The target is a DUF1508 domain-containing protein from Lactobacillaceae: MKNAYVVKLGNLYVFEVINPYYRMTSIAREACYLDYNKAKETAESIGGKVYKVVLEEVKNEGKICLR

The starting binder is an antibody Fv: VH: EVQLQQSGAELVKPGASVKLSCTASGFSLEYSFVHWVKQRPEQGLEWIGRIIVADGIIKYDPKFQGKATITADTSSNSAYLQLSSLTSEDTAVYYCSRPDFETRREYWGQGTLVTVSA VL: DIQMTQSPSSLSASLGGKVTITCKASQDINKYLAWYQHKPGKGPRLLIHYADTLAPGIPSRFSGSGSGRDYSFSISNLEPEDIATYYCLQQRYLNTFGGGTKLEIK

The predicted pose of the binder on its target:
């Protein structure tokens, strides 16, 4: 999975990067998804940390929430 | 207009502490990086460290660990640099700066002169 | 820690001429490098970011290039206003300034 990583700095997520400018967000769903090498570069540049985003199967026996 | 206004010049004695301020207007600092830079005429520019104002991590150049303390306050839209155990080596102009994603510019405060004199 | 070696420490050139300043990083910084102009009594001014991209409002007579560990900065058609000290700043692993280059115009 090429773009499966996000970068965090404290409780904030990197939202946009146009080097060397960074836009940060407190909202996890806004986080920019990066490949590992770009995430590592970004984290090292700003002193942040790389997190891998993984999908987990949700098992349902009934109606799925549509929102 | 985005502006960074720094506090006024300081004349302080060796061994004391000083706290400098950098206040933004026209922009919220909450999700901004604010950097502090030391300028001595004969030793050039030195990066002290930076803070991301909301819940972020503060990073320092190792040379300033224990000398500098960077803090910020979202309610006053300000960042601060505290210098402790002052010596003549701390006599310098100190700048705050903020990179701006939207304009691709860097905004700099006007600088604060700190003079450490016995 | 990244060390930045900037050369030369000072130089003198004629109006209308061209100068070139170099910075070498102690390790690969992948174009995460900026160039600044600093004049007495004023804050630093960003000229170039990401090794070769002009900052908004900066004249094209300023230029930058390089990759890896080795970077160059040039000013062509030198003007009296170019009298300043110039610094590189690596931005790959936090931030580190180079030692600076004092430019005089004779």

Antibody residues are marked HC (heavy chain) or LC (light chain) and numbered sequentially along each chain. Unmarked residues belong to the target.

The site has a hydrophobic patch around Leu9, Leu12, Met24 and Ile46, a stretch from Glu16 to Arg23 that meets HC CDR3, and a helix presenting Glu41, Glu44 and Ser45 to the LC. Each candidate mutates the best design so far, called the template. Nothing here is measured; all structures and effects are predicted.

## Candidate 1: HC Arg104

With asparagine in place of HC Arg104, the binder is predicted to hold the target far more loosely than the template does. The arginine lies against Ile18 and Tyr21, and its backbone hydrogen-bonds to Tyr21. Asparagine may be too short to cover them, though no reliable pose emerges to check.

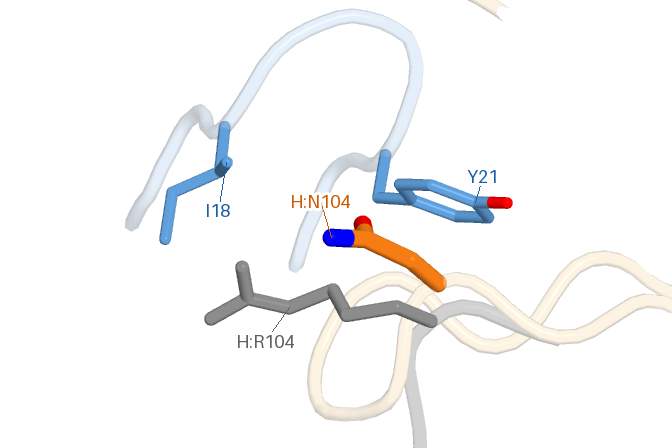
HC Arg104 (gray) and its asparagine replacement (orange) are overlaid on the template pose, with target Ile18 and Tyr21 in blue. Each close-up shows one of several predicted models, with close polar atoms joined by dashes; some don't hold up in repeat predictions, and the text doesn't count them.

## Candidate 2: HC Lys59

In our computational screen, leucine in place of HC Lys59 is predicted to weaken binding. Lysine rests against Gly47, while the mutant's placement is uncertain. This spot may prefer a flexible, polar side chain.

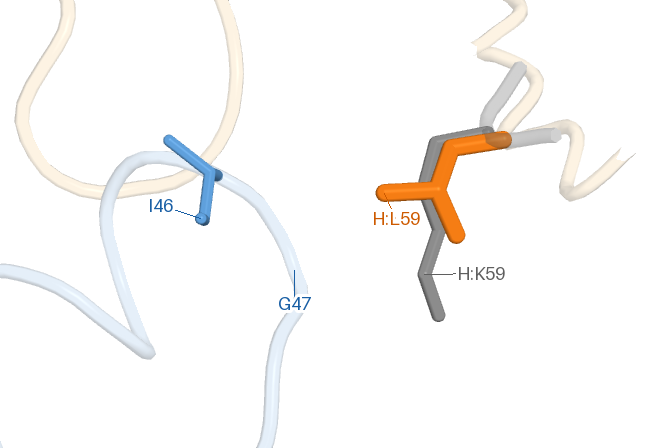
Leucine replaces HC Lys59 near Ile46 and Gly47.

## Candidate 3: HC Arg105

With tryptophan in place of HC Arg105, the modelled binder falls far short of the template. The arginine only grazes Tyr21, so direct contacts do not explain the loss.

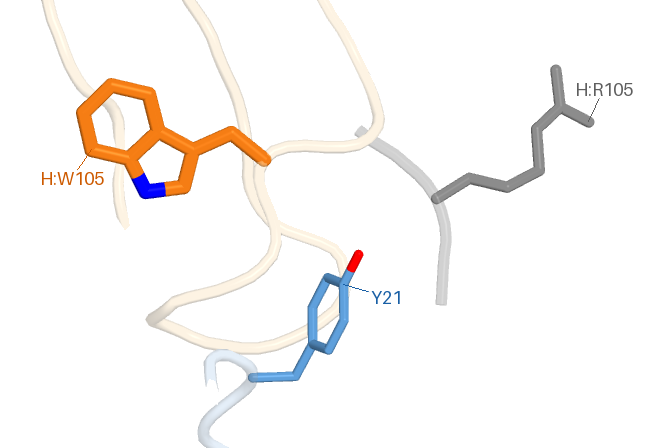
Tryptophan replaces HC Arg105 near Tyr21, overlaid on the template pose.

## Candidate 4: HC Arg105 and LC Tyr32

With tyrosine in place of HC Arg105 and isoleucine in place of LC Tyr32, the predicted grip is much looser than the template's. LC Tyr32 hydrogen-bonds to Asn19 and Glu41 and touches Ser45. Isoleucine's side chain cannot make those bonds, but either mutation could be responsible.

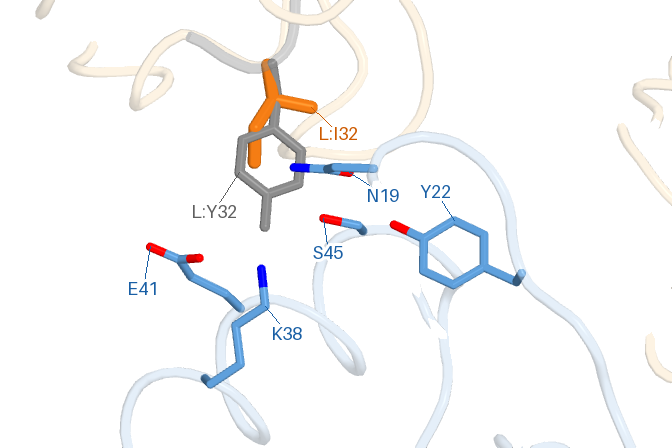
Isoleucine replaces LC Tyr32 near Asn19, Glu41 and Ser45, overlaid on the template pose.

## Candidate 5: LC Tyr50

Isoleucine in place of LC Tyr50 is predicted to strengthen binding. Both side chains sit against Asn19, suggesting that the ring is dispensable. Elsewhere, HC Asp55 gains contact with Leu12, LC Tyr32 loses its hydrogen bond to Asn19, and LC His49 leaves Tyr21. These shifts do not clearly explain the gain. This candidate becomes the template.

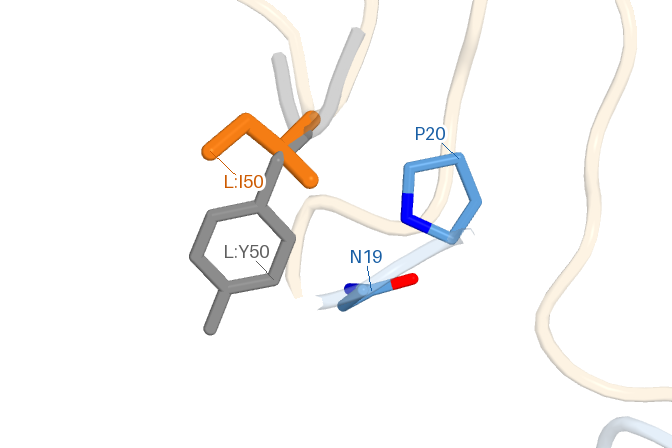
Isoleucine replaces LC Tyr50 beside Asn19 and Pro20.

## Candidate 6: LC Arg92

With lysine in place of LC Arg92, the binder is predicted to underperform the template badly. Arginine lies along Glu41 and Glu44, forms a salt bridge with Glu44, and hydrogen-bonds through its backbone to Ser45. Lysine keeps the charge, so arginine's reach and flat guanidinium group probably matter.

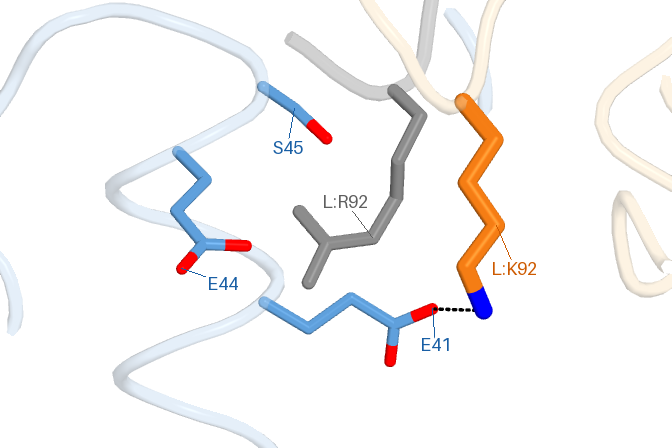
Lysine replaces LC Arg92 by Glu41, Glu44 and Ser45.

## Candidate 7: HC Asp55 and Phe101

With phenylalanine in place of HC Asp55 and aspartate in place of HC Phe101, the computed hold is far looser than the template's. HC Asp55 hydrogen-bonds to the Asn11 backbone, while HC Phe101 touches Glu16 through Ile18 and Tyr21 through Arg23. Trading that ring for a negative charge near Glu16 looks costly, but the two effects cannot be separated.

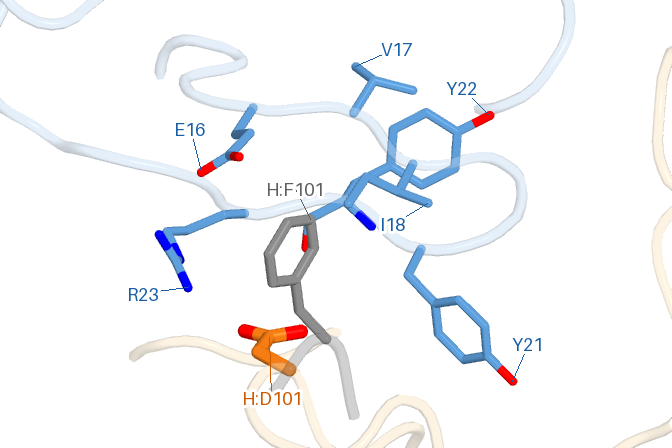
Aspartate replaces HC Phe101 among Glu16, Ile18, Tyr21 and Arg23, overlaid on the template pose.

## Candidate 8: HC Phe33 and Pro99

The screen predicts that tryptophan in place of HC Phe33, with tyrosine in place of HC Pro99, weakens binding. The phenylalanine nestles against Leu9, Met24 and Ile46, and the proline against Tyr21. Larger rings may crowd these surfaces, although the mutant's geometry is unresolved.

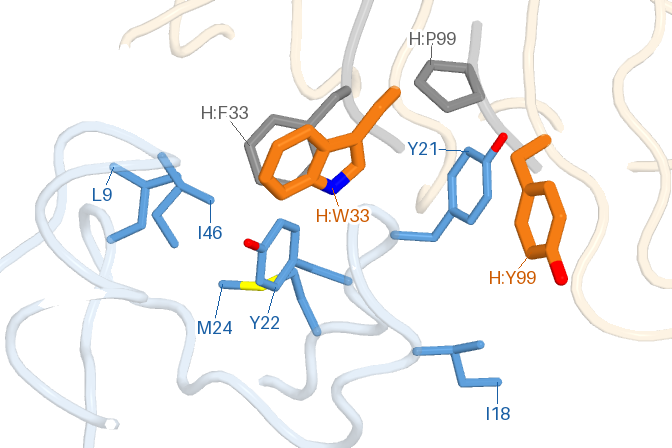
Tryptophan and tyrosine replace HC Phe33 and HC Pro99 near Leu9, Tyr21, Met24 and Ile46.

## Candidate 9: HC Asp55

With glycine in place of HC Asp55, the modelled binder trails the template by a wide margin. Aspartate fits against Gly10, Asn11 and Leu12 and hydrogen-bonds to the Asn11 backbone. Removing the side chain probably sacrifices that fit and may loosen the antibody loop.

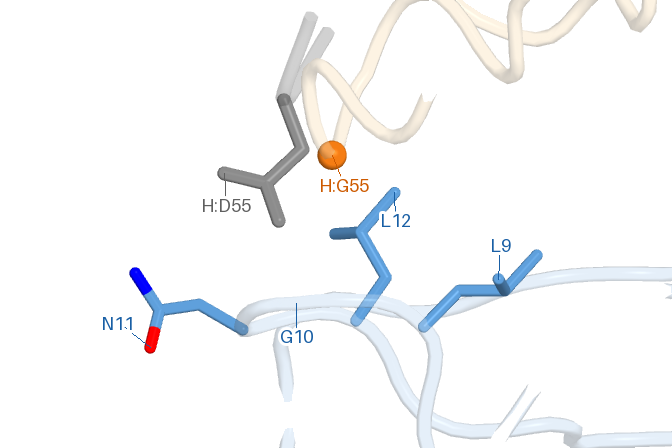
Glycine replaces HC Asp55 beside Leu9 through Leu12, overlaid on the template pose.

## Candidate 10: HC Arg50 and LC His49

With leucine in place of HC Arg50 and tyrosine in place of LC His49, the binder is expected to hold on more loosely than the template. Arginine touches Leu9 and hydrogen-bonds to the Ile46 backbone, whereas leucine hardly reaches Ile46. The tyrosine keeps histidine's contact with Pro20. Hydrogen bonds also shift around Ser45 and Gly47, but the lost arginine contacts are a plausible cause.

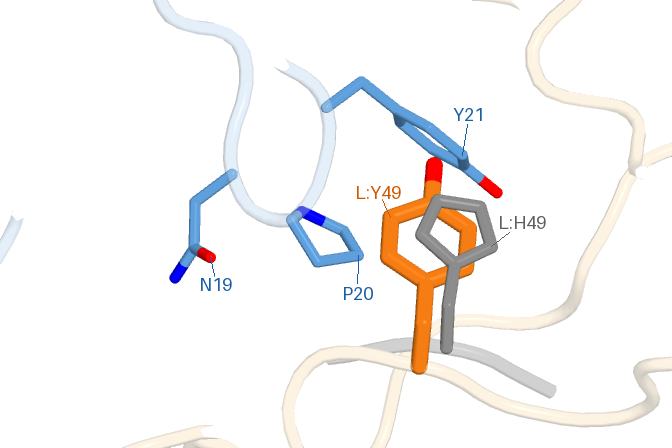
Tyrosine replaces LC His49 near Asn19, Pro20 and Tyr21.

## Candidate 11: HC Arg104

Leucine in place of HC Arg104 is predicted to weaken binding sharply. No dependable pose emerges. Since polar asparagine and hydrophobic leucine both lose out, covering Ile18 and Tyr21 may take arginine's length or its charged tip.

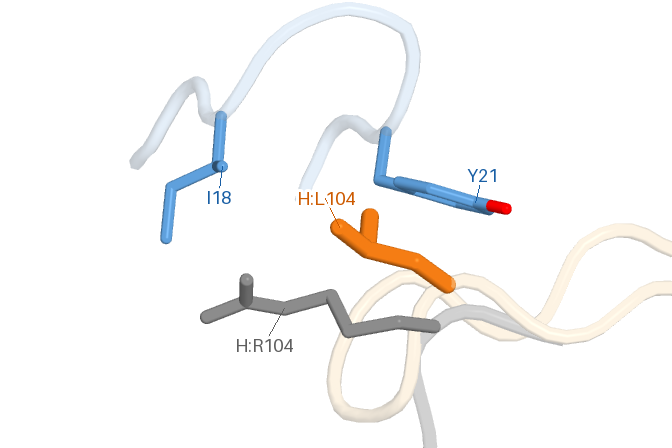
Leucine replaces HC Arg104 by Ile18 and Tyr21, overlaid on the template pose.

## Candidate 12: HC Glu102

With histidine in place of HC Glu102, the binder roughly matches the template in predicted binding. A salt bridge to Arg23 gives way to packing against the same residue, suggesting that the charge pair is replaceable. The template keeps its glutamate.

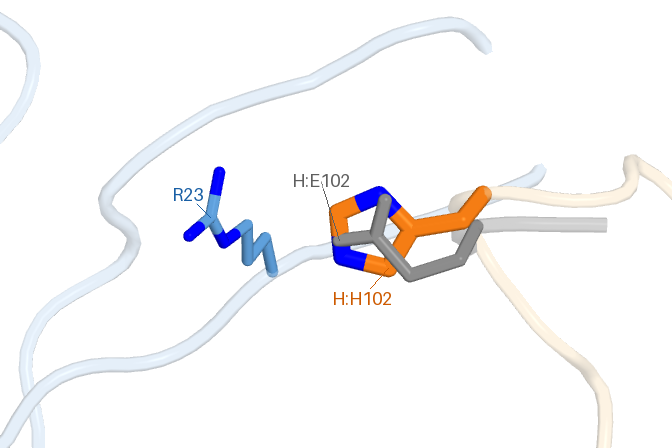
Histidine replaces HC Glu102 beside Arg23.

## Candidate 13: HC Arg50 and LC Tyr32

With threonine in place of HC Arg50 and arginine in place of LC Tyr32, the predicted hold is much looser than the template's. The original side chains hydrogen-bond to the Ile46 backbone and Glu41, respectively. Threonine is probably too short, and arginine may not reproduce the ring's fit against Asn19 and Ser45. Neither is tested alone.

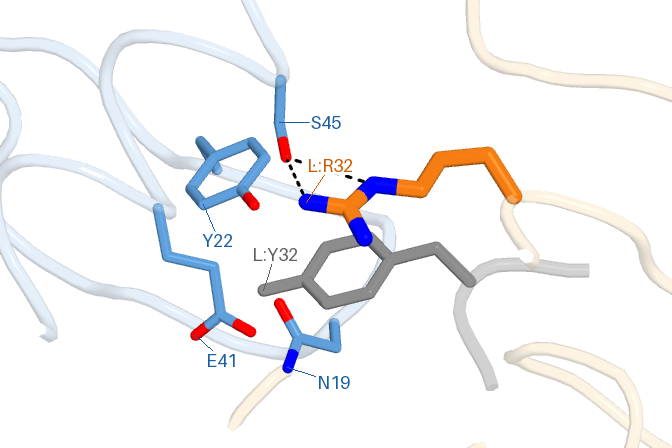
Arginine replaces LC Tyr32 near Asn19, Tyr22, Glu41 and Ser45.

## Candidate 14: HC Glu106 and LC Asn95

In the screen, aspartate in place of HC Glu106 and histidine in place of LC Asn95 are together predicted to strengthen binding. The glutamate only brushes Tyr21, and neither the asparagine nor either new residue touches the target consistently, so contacts leave the gain unexplained. Both mutations join the template.

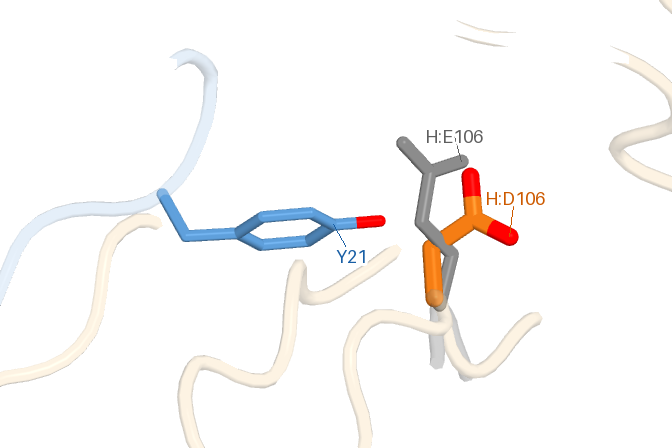
Aspartate replaces HC Glu106 near Tyr21.

## Candidate 15: LC Arg92 and Tyr93

With histidines in place of LC Arg92 and LC Tyr93, the modelled binder does far worse than the template. Both original residues lean on Glu44. Histidine, shorter and mostly neutral, is unlikely to preserve arginine's salt bridge, though losing the tyrosine may also contribute.

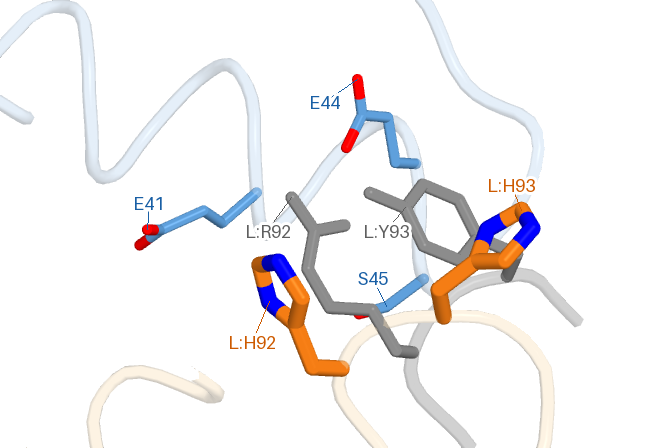
Histidines replace LC Arg92 and LC Tyr93 by Glu41, Glu44 and Ser45.

## Candidate 16: HC Tyr31 and Arg104

With tryptophan in place of HC Tyr31 and asparagine in place of HC Arg104, the computed grip is far looser than the template's. The tyrosine touches Leu12, and the arginine covers Ile18 and Tyr21. The asparagine is already costly alone in candidate 1, so this says little about tryptophan.

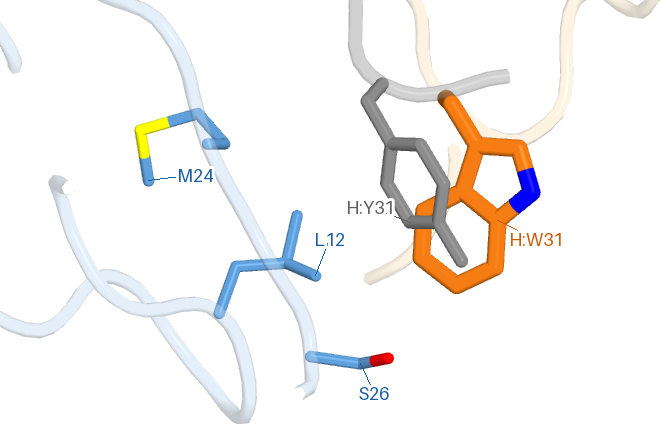
Tryptophan replaces HC Tyr31 near Leu12, Met24 and Ser26.

## Candidate 17: HC Val53 and Gly56

With proline in place of HC Val53 and asparagine in place of HC Gly56, the binder is predicted to outperform the template. Neither position makes lasting target contact, before or after. However, HC Ala54 and HC Ile57 now reach Leu12, and HC Asp55 adds a hydrogen bond to Asn11, while contacts with Gly10 disappear. The pair may reshape the loop, and both are kept.

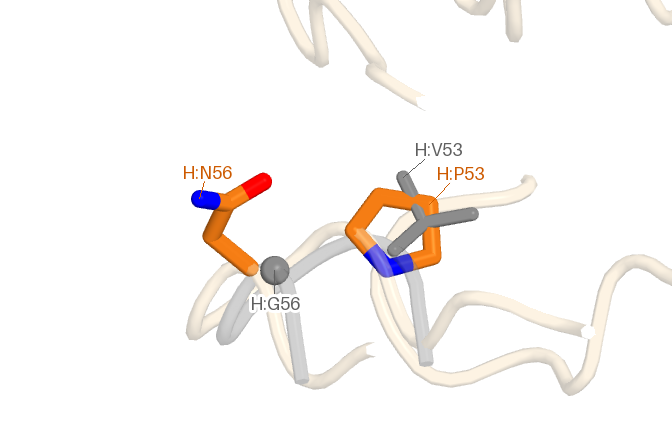
Proline and asparagine replace HC Val53 and HC Gly56, with no target residue close enough to draw.

## What this target wants

Candidate 17 is the best design overall: VH: EVQLQQSGAELVKPGASVKLSCTASGFSLEYSFVHWVKQRPEQGLEWIGRIIPADNIIKYDPKFQGKATITADTSSNSAYLQLSSLTSEDTAVYYCSRPDFETRRDYWGQGTLVTVSA VL: DIQMTQSPSSLSASLGGKVTITCKASQDINKYLAWYQHKPGKGPRLLIHIADTLAPGIPSRFSGSGSGRDYSFSISNLEPEDIATYYCLQQRYLHTFGGGTKLEIK

It carries HC Pro53, HC Asn56, HC Asp106, LC Ile50 and LC His95. Its predicted binding is far better than the starting design's, and its interface is modelled with confidence.

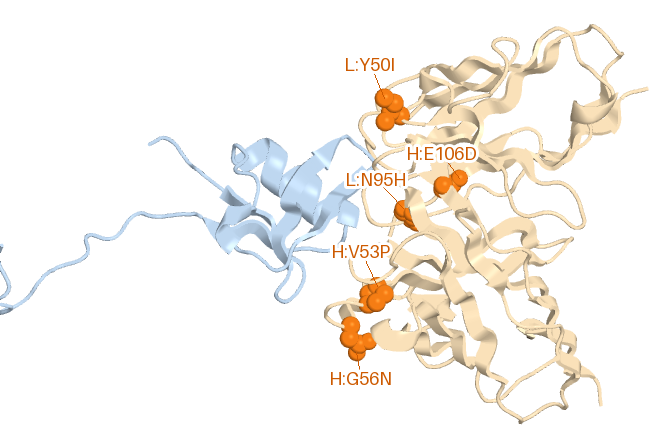
The final complex shows the target in pale blue and the binder in pale orange, with mutated side chains as orange spheres.

The predictions favor an aromatic ring at HC 101 and arginine at HC 104 against Ile18 and Tyr21. At the acidic helix, they favor arginine at LC 92 and a hydrogen-bonding tyrosine at LC 32. Around the hydrophobic patch, they favor HC Phe33 for packing, with HC Arg50 and HC Asp55 bonding to the target's backbone. Single mutations support HC Arg104, HC Asp55 and LC Arg92; the others rest on contacts and paired mutations.

The predictions argue against shortening these anchors, even with the charge preserved, and against leucine at HC 59 or tryptophan at HC 105. HC 102 tolerates histidine. The computed gains come from a smaller hydrophobic side chain at LC 50 and from paired mutations at loop positions with little or no target contact.